# A minibinder on the surface of a sugar transporter subunit

The surface this binder covers runs from a group of loops, across strands bearing a histidine and an arginine, to a helix that mixes leucines and alanines with charged residues. It belongs to PTS sugar transporter subunit IIA from Halieaceae, and the 69-residue minibinder meets it mainly with its second and third helices and the loop between them. Every structure and outcome here is computed, and nothing has been measured.

Target sequence: MSLTSEAKLADLLVFSQLSVHSKKRVFESAAEAFCDVSGLSREAVYRGLLDREKLGSTALGDGVAIPHCRIDECNAPLGCLITLSNPIDFSSSDGQGVDIVLVLLVPSQAAKEHLDLLAGAATLLSNEQTRLAIREAVEPVDLTEIVVKSGLL

Starting binder: MSKSKRNWKEDLTEEELKEELRKAIEEYGFDLSEEGKEKLVEFLAGLIEDGFAENLEDVERFLKKLAKQ

A model of the two together, with the target as the first chain:
Amino acid sequence: MSLTSEAKLADLLVFSQLSVHSKKRVFESAAEAFCDVSGLSREAVYRGLLDREKLGSTALGDGVAIPHCRIDECNAPLGCLITLSNPIDFSSSDGQGVDIVLVLLVPSQAAKEHLDLLAGAATLLSNEQTRLAIREAVEPVDLTEIVVKSGLL
Amino acid sequence: MSKSKRNWKEDLTEEELKEELRKAIEEYGFDLSEEGKEKLVEFLAGLIEDGFAENLEDVERFLKKLAKQ
Repeated sequence: MSLTSEAKLADLLVFSQLSVHSKKRVFESAAEAFCDVSGLSREAVYRGLLDREKLGSTALGDGVAIPHCRIDECNAPLGCLITLSNPIDFSSSDGQGVDIVLVLLVPSQAAKEHLDLLAGAATLLSNEQTRLAIREAVEPVDLTEIVVKSGLL
Repeated sequence: MSKSKRNWKEDLTEEELKEELRKAIEEYGFDLSEEGKEKLVEFLAGLIEDGFAENLEDVERFLKKLAKQ
């Protein structure tokens, strides 16, 4: 992997129209997916996301949240993009329920280099056309294509 | 090392940190309500508390990228 790819995701998991009713269930679903696909500890991922959220909401408005944390077992930045069939309360700044969640997991070391990745993700999801495309995408492959076209993956 | 006691300039209290974050948000001209600005402040403070950002310079770099969109 080239040094310039540290600002990109090494892999992306996607869920289209996930039907859960709470922030904790979203984090559980993401943790299970990372465990199943990437071999990460389900408990470590779940706890990391919960602990980060306790420091302050990761919702950025416009229905978007970007939960994130450092994971010791993680060797490269990983993402999980989730659209929710029903918006969920993330204590968002604009009072809007969240229906687009991009979970980011990064290695514990070099967290500063991964701040640029978080900024890129936030910038991508701040774009109205991108949010519309994500909400209109019903198939997982359509979500993956959006992230690939953005250069984040 | 005491991460919870060390703010991003090593000397700032939590409230002083949030005030610096408010100034940074205003500098970059985000179109946010006052409530929205406070939520962004809390998001940014969380970055420092969880170690994604070690100091104000890191946060300003983050904000600069976000504002470029």

Each mutant is made from the best design so far, called the parent, and compared with it. All mutations are in the binder.

## The second helix and the loop beyond it

What does D50T do at the end of the second helix? The mutant ranks higher and becomes the parent. Asp50 has a salt bridge to target Arg52 and a hydrogen bond to target His68; threonine gives up both, keeping only the backbone hydrogen bond to target Arg70. Perhaps those bonds do not repay the cost of stripping water from a carboxylate.

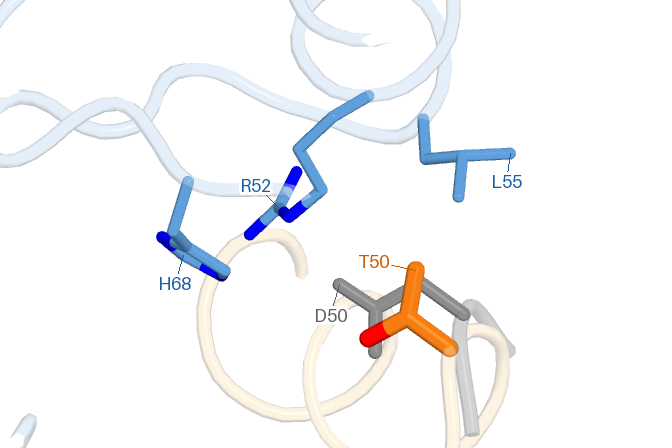
D50T beside target Arg52, Leu55 and His68, with the old side chain gray, the new one orange and target residues blue. The close-ups each come from a single predicted structure, whose polar contacts are dashed; the description keeps to bonds found in a majority of the models.

How does F43Q fare, two turns back? It comes out far behind in the prediction. Phe43 rests against target Thr58, Leu60 and His68, while glutamine instead hydrogen bonds to the backbone of target Ser57 and Ala59. The ring's packing seems worth much more than these polar links.

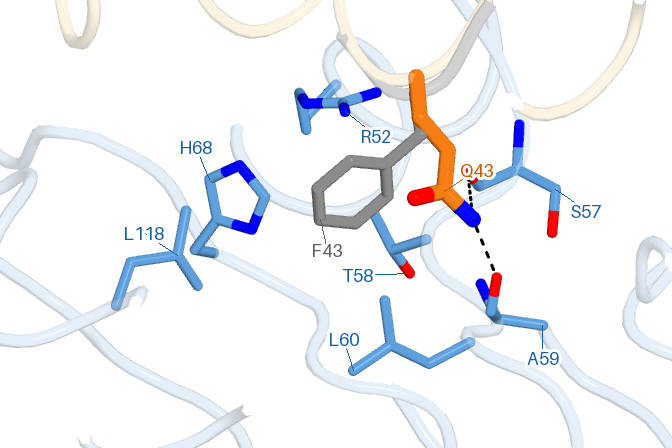
F43Q among target Ser57, Thr58, Ala59, Leu60 and His68.

What if L40V, F43Y and F52M arrive together? The mutant ranks far lower. Val40 loses a marginal contact with target Leu60, and Tyr43 keeps the old ring's partners while adding a hydroxyl. Met52 leaves target His68, Cys69, Arg70 and Val106, touching His114 and Leu118. The blame cannot be divided from this mutant alone.

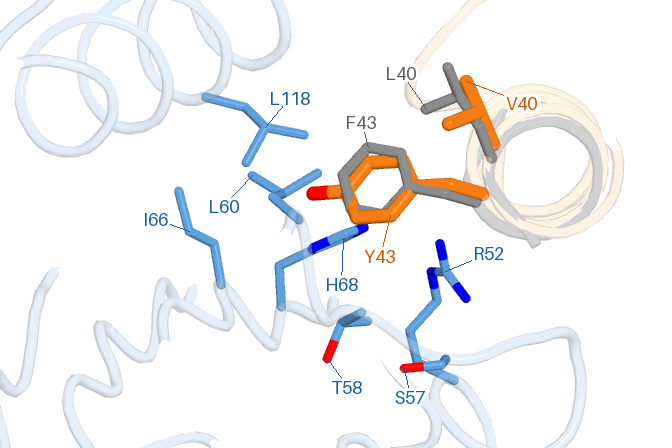
F43Y and L40V near target Thr58, Leu60, Ile66 and His68.

And F52Y by itself, in the binder's loop? It is predicted to destabilize the complex greatly. The ring still meets target His68 and Val106, but exchanges Cys69, Arg70 and His114 for Ala111 and Leu115. Accommodating the hydroxyl may push it into a poorer position.

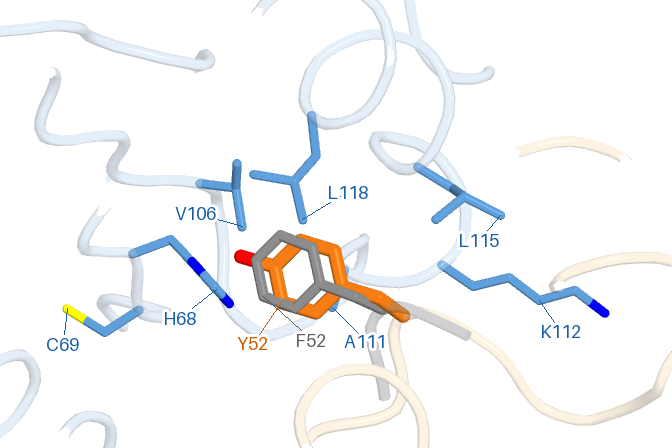
F52Y with target His68, Cys69, Val106, Ala111 and Leu115.

What follows when G36K adds a long, positive side chain to the second helix? This mutant is superior by the score and is the new parent. Gly36 only grazes target Ser93, whereas lysine forms a salt bridge with target Asp62, plausibly anchoring this part of the helix. Binder Lys39 also moves from target Ser93 to Leu60 and Gly61, and binder Phe43 gains target Ile66.

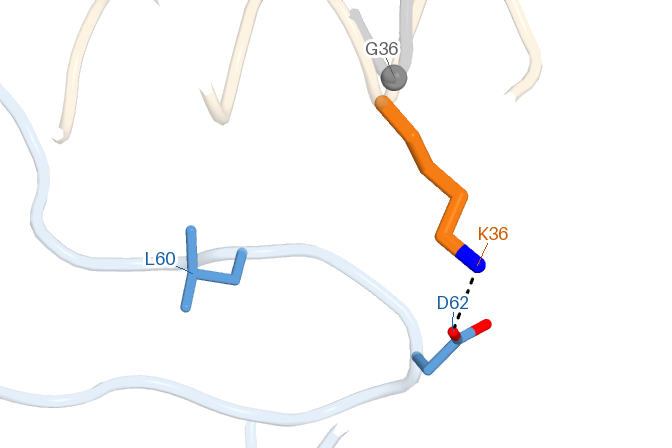
G36K near target Leu60 and Asp62, with the old binder laid onto the new pose.

## Across both helices

How do L40M, E42D and L66K work as a set? They are predicted to be harmful. Met40 settles against target Leu60, but Asp42 loses the packing on target Gly56, and Lys66 only skims target Ala122, where leucine sits closely. Binder Thr50 also loses its backbone bond to target Arg70. Any of these changes could matter.

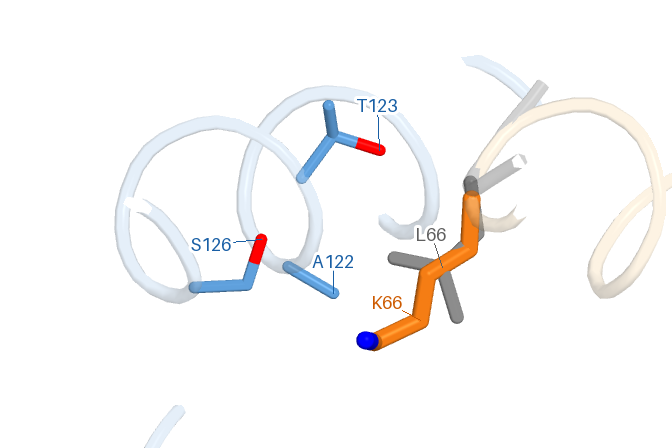
L66K opposite target Ala122, Thr123 and Ser126.

What about L47D, which puts an acid in the second helix? The mutant is far inferior by the score. Like leucine, aspartate touches target His68, and it adds a hydrogen bond there and a salt bridge to target Arg52. However, binder Lys36 loses its bridge to target Asp62. Burying a charge here probably costs more than the new bonds return.

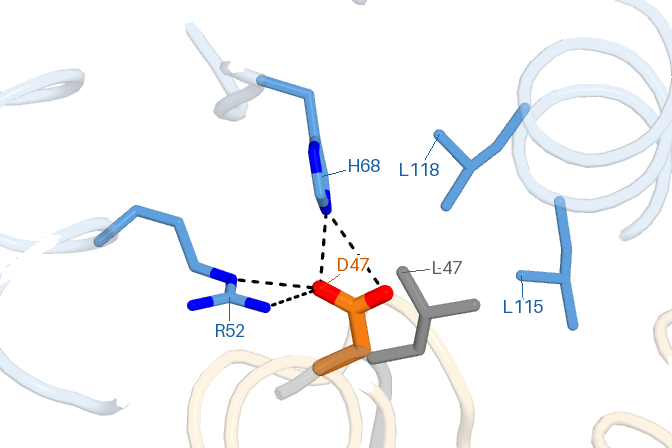
L47D among target Arg52, His68, Leu115 and Leu118.

Where do E42H, K65G and L66H leave the design? It comes out behind in the prediction. His42 lets go of target Gly56, while His66 stays on target Ala122. Gly65 makes a backbone hydrogen bond to target Thr123 but loses lysine's packing along Asp116, Ala119 and Gly120. Glycine may also loosen the helix, though its effect is not isolated.

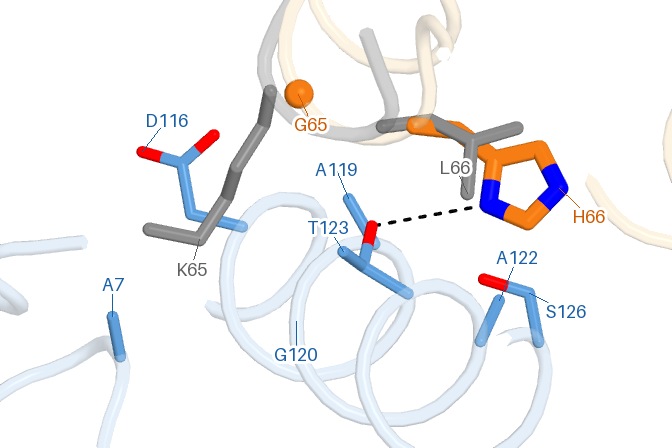
L66H and K65G facing target Asp116, Ala119, Gly120, Ala122 and Thr123.

Does K68R, in the binder's tail, make a difference? The ranking hardly moves, so the parent stays. Both side chains are positive, and neither holds a lasting contact with the target.

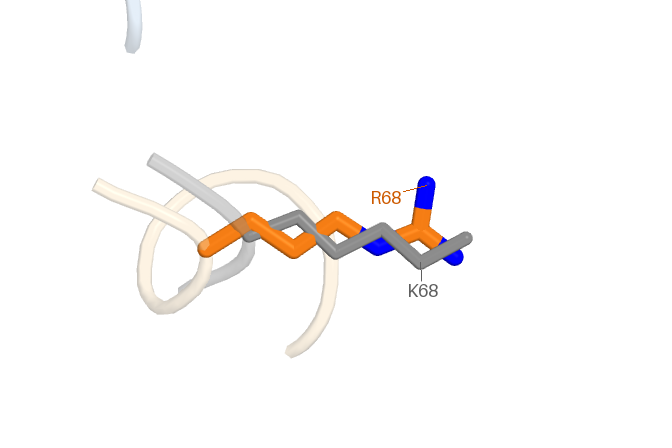
K68R, with no target residue close enough to draw.

What comes of three uncharged polar replacements, K39S, K65N and L66Q? They are predicted to be harmless, but are not carried forward. Ser39 keeps target Leu60, drops Gly61 and hydrogen bonds to the backbone of Ser93. Asn65 retains only target Ala119 from lysine's contacts, Gln66 stays on target Ala122, and both hydrogen bond to target Thr123. New bonds may roughly offset lost packing.

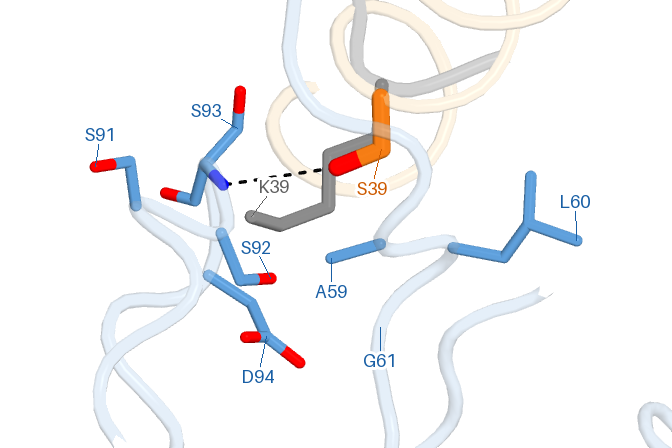
K39S beside target Leu60, Gly61, Ser93 and Asp94.

Suppose K39Y puts a large ring there instead? The mutant ranks about level, and the parent remains. Tyrosine keeps target Leu60 and Gly61, adds Ala59 and Asp94, and hydrogen bonds to the latter. Elsewhere, binder Gln69 gains a bond to target Ser126 as binder Thr50 loses its bond to target Arg70. Extra contact at position 39 apparently buys little.

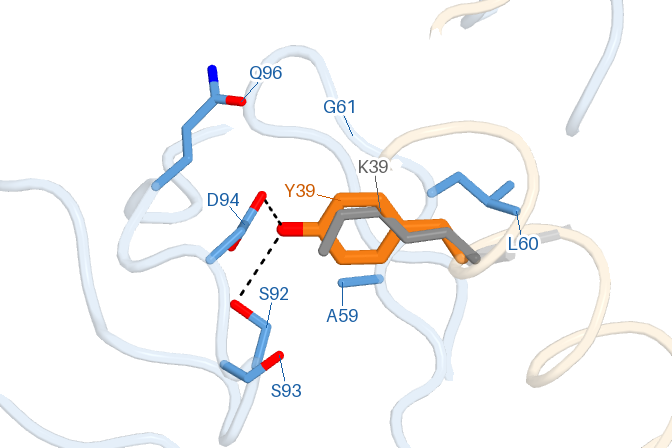
K39Y with target Ala59, Leu60, Gly61 and Asp94.

How does the second helix take L47P? The mutation is predicted to be very harmful. Proline touches target Leu118 in place of His68, and binder Phe52 loses its own contact with Leu118. Lacking a backbone amide hydrogen, proline probably distorts the helix.

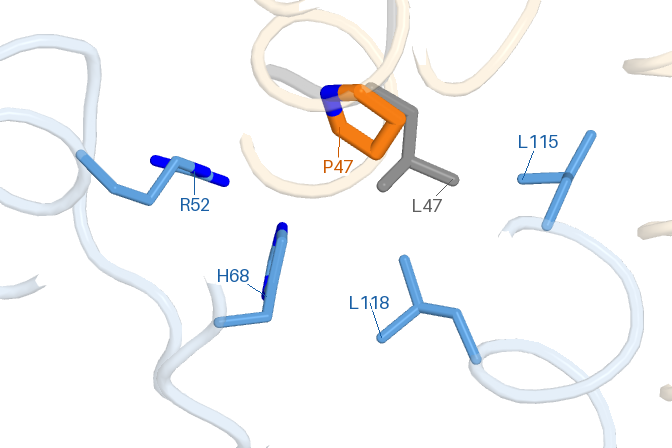
L47P near target Arg52, His68, Leu115 and Leu118.

What does Q69T change at the binder's tip? By the score, almost nothing, and it is not kept. The parent's glutamine has no consistent partner, while threonine leans on target Thr123. A contact at a flexible chain end may count for little.

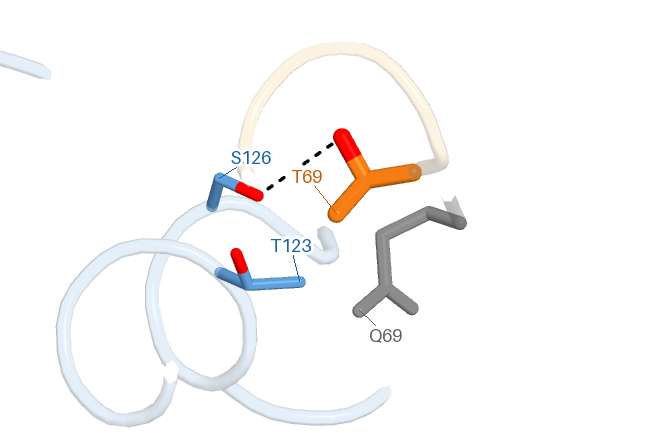
Q69T beside target Thr123 and Ser126.

What happens when F43Y is made alone? It ranks far lower. Tyrosine still lies against target Thr58, Leu60 and His68 and adds hydrogen bonds to His68 and the Ile66 backbone, but the packing on Ile66 disappears. This site seems to suit a wholly nonpolar ring, and the hydroxyl could be enough to explain the earlier triple mutant containing F43Y.

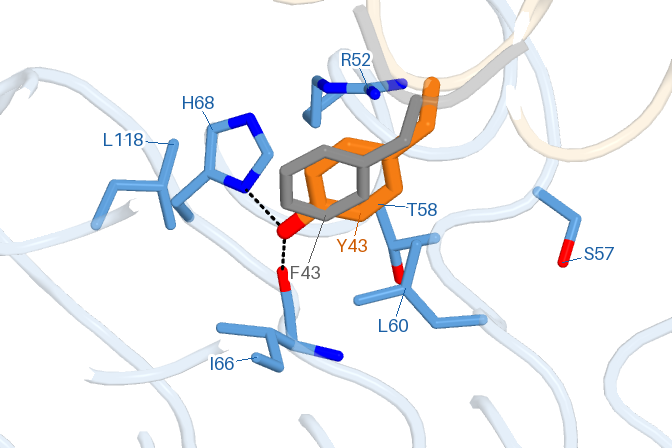
F43Y among target Thr58, Leu60, Ile66 and His68.

## The third helix and the binder's loops

What is the effect of R61F, which swaps a charge for a ring? It finishes about even with the parent and is left out. The arginine's salt bridge to target Asp116 gives way to packing on Leu115 and Asp116. Binder Lys65 now pairs with that aspartate, which may compensate.

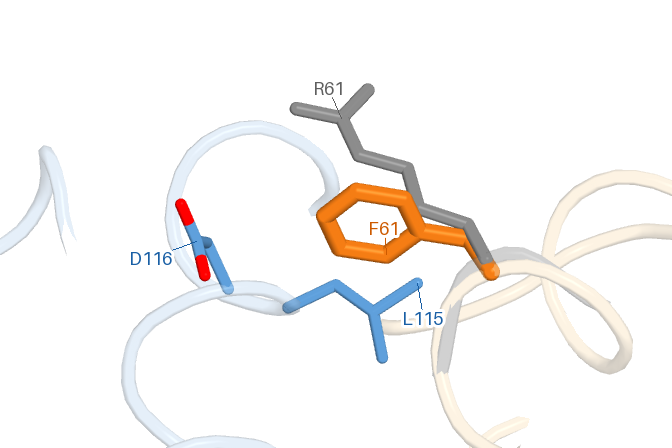
R61F against target Leu115 and Asp116.

How do K39A, F52M and K65I fare together? The mutant comes out ahead in the prediction and becomes the parent. Ala39 keeps target Leu60 but not Gly61, and binder Glu35 reaches target Ser93. Met52 holds target His68, Val106 and Leu118 while releasing Cys69 and Arg70. Ile65 stays on target Asp116 and Ala119, leaves Gly120 and gains a backbone hydrogen bond to Thr123. Removing two lysines from largely nonpolar surroundings may help, but no single mutation can claim the gain.

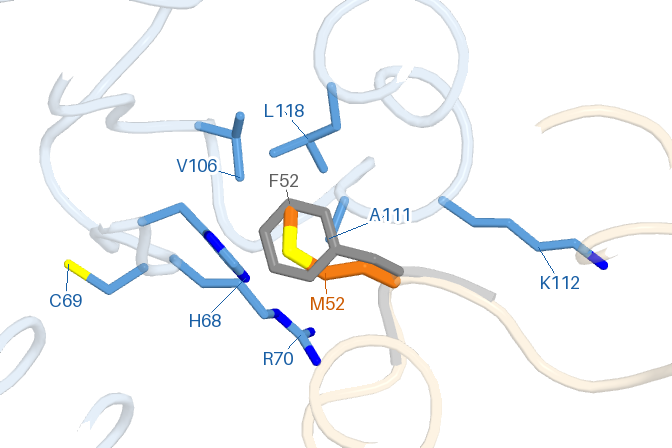
F52M with target His68, Cys69, Arg70, Val106 and Leu118.

Does reversing a charge with K5E matter? The prediction is essentially unchanged, and the parent stands. Neither residue engages the target steadily from this loop near the binder's N terminus.

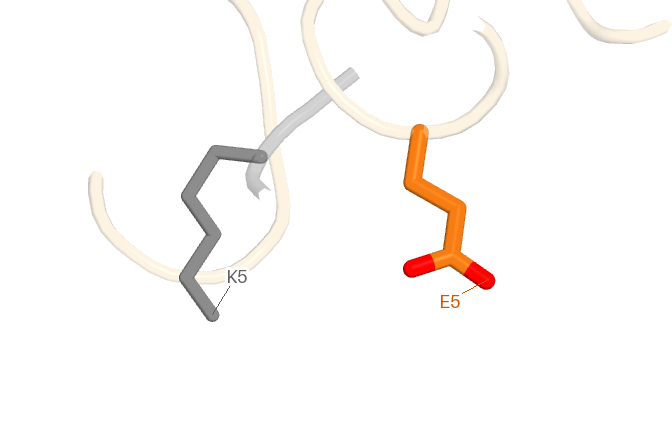
K5E, with the old binder laid onto the new pose and no target residue close enough to draw.

## The whole interface

The best design carries D50T, G36K, K39A, F52M and K65I. It ranks far higher than the starting binder, and its interface is predicted with confidence.

Final binder: MSKSKRNWKEDLTEEELKEELRKAIEEYGFDLSEEKKEALVEFLAGLIETGMAENLEDVERFLKILAKQ

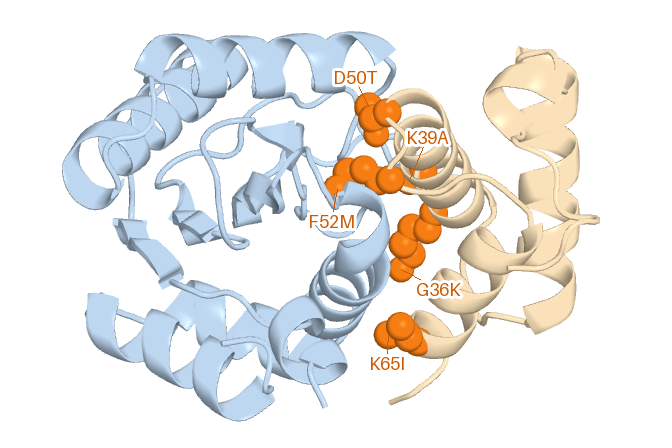
The final complex, with the target pale blue, the binder pale orange and side chains that differ from the start as orange spheres.

So what does this target want? The predictions favor a nonpolar center around target His68, with phenylalanine at binder position 43, leucine at 47, and phenylalanine or, in the right company, methionine at 52. Nearby, they prefer neutral threonine to aspartate at 50. Charges appear better placed farther out, where binder Lys36 meets target Asp62, and binder Glu54 and Asp58 meet target Lys112.

Along the target helix, the best model places binder Phe62, Ile65 and Leu66 over the stretch from Leu115 to Thr123. Binder positions 39 and 61 and the tail tolerate change, while Glu42 deserves caution, since both combinations that replace it rank lower. Above all, the predictions argue against glutamine at 43, tyrosine at 43 or 52, and aspartate or proline at 47, even where a replacement offers new hydrogen bonds.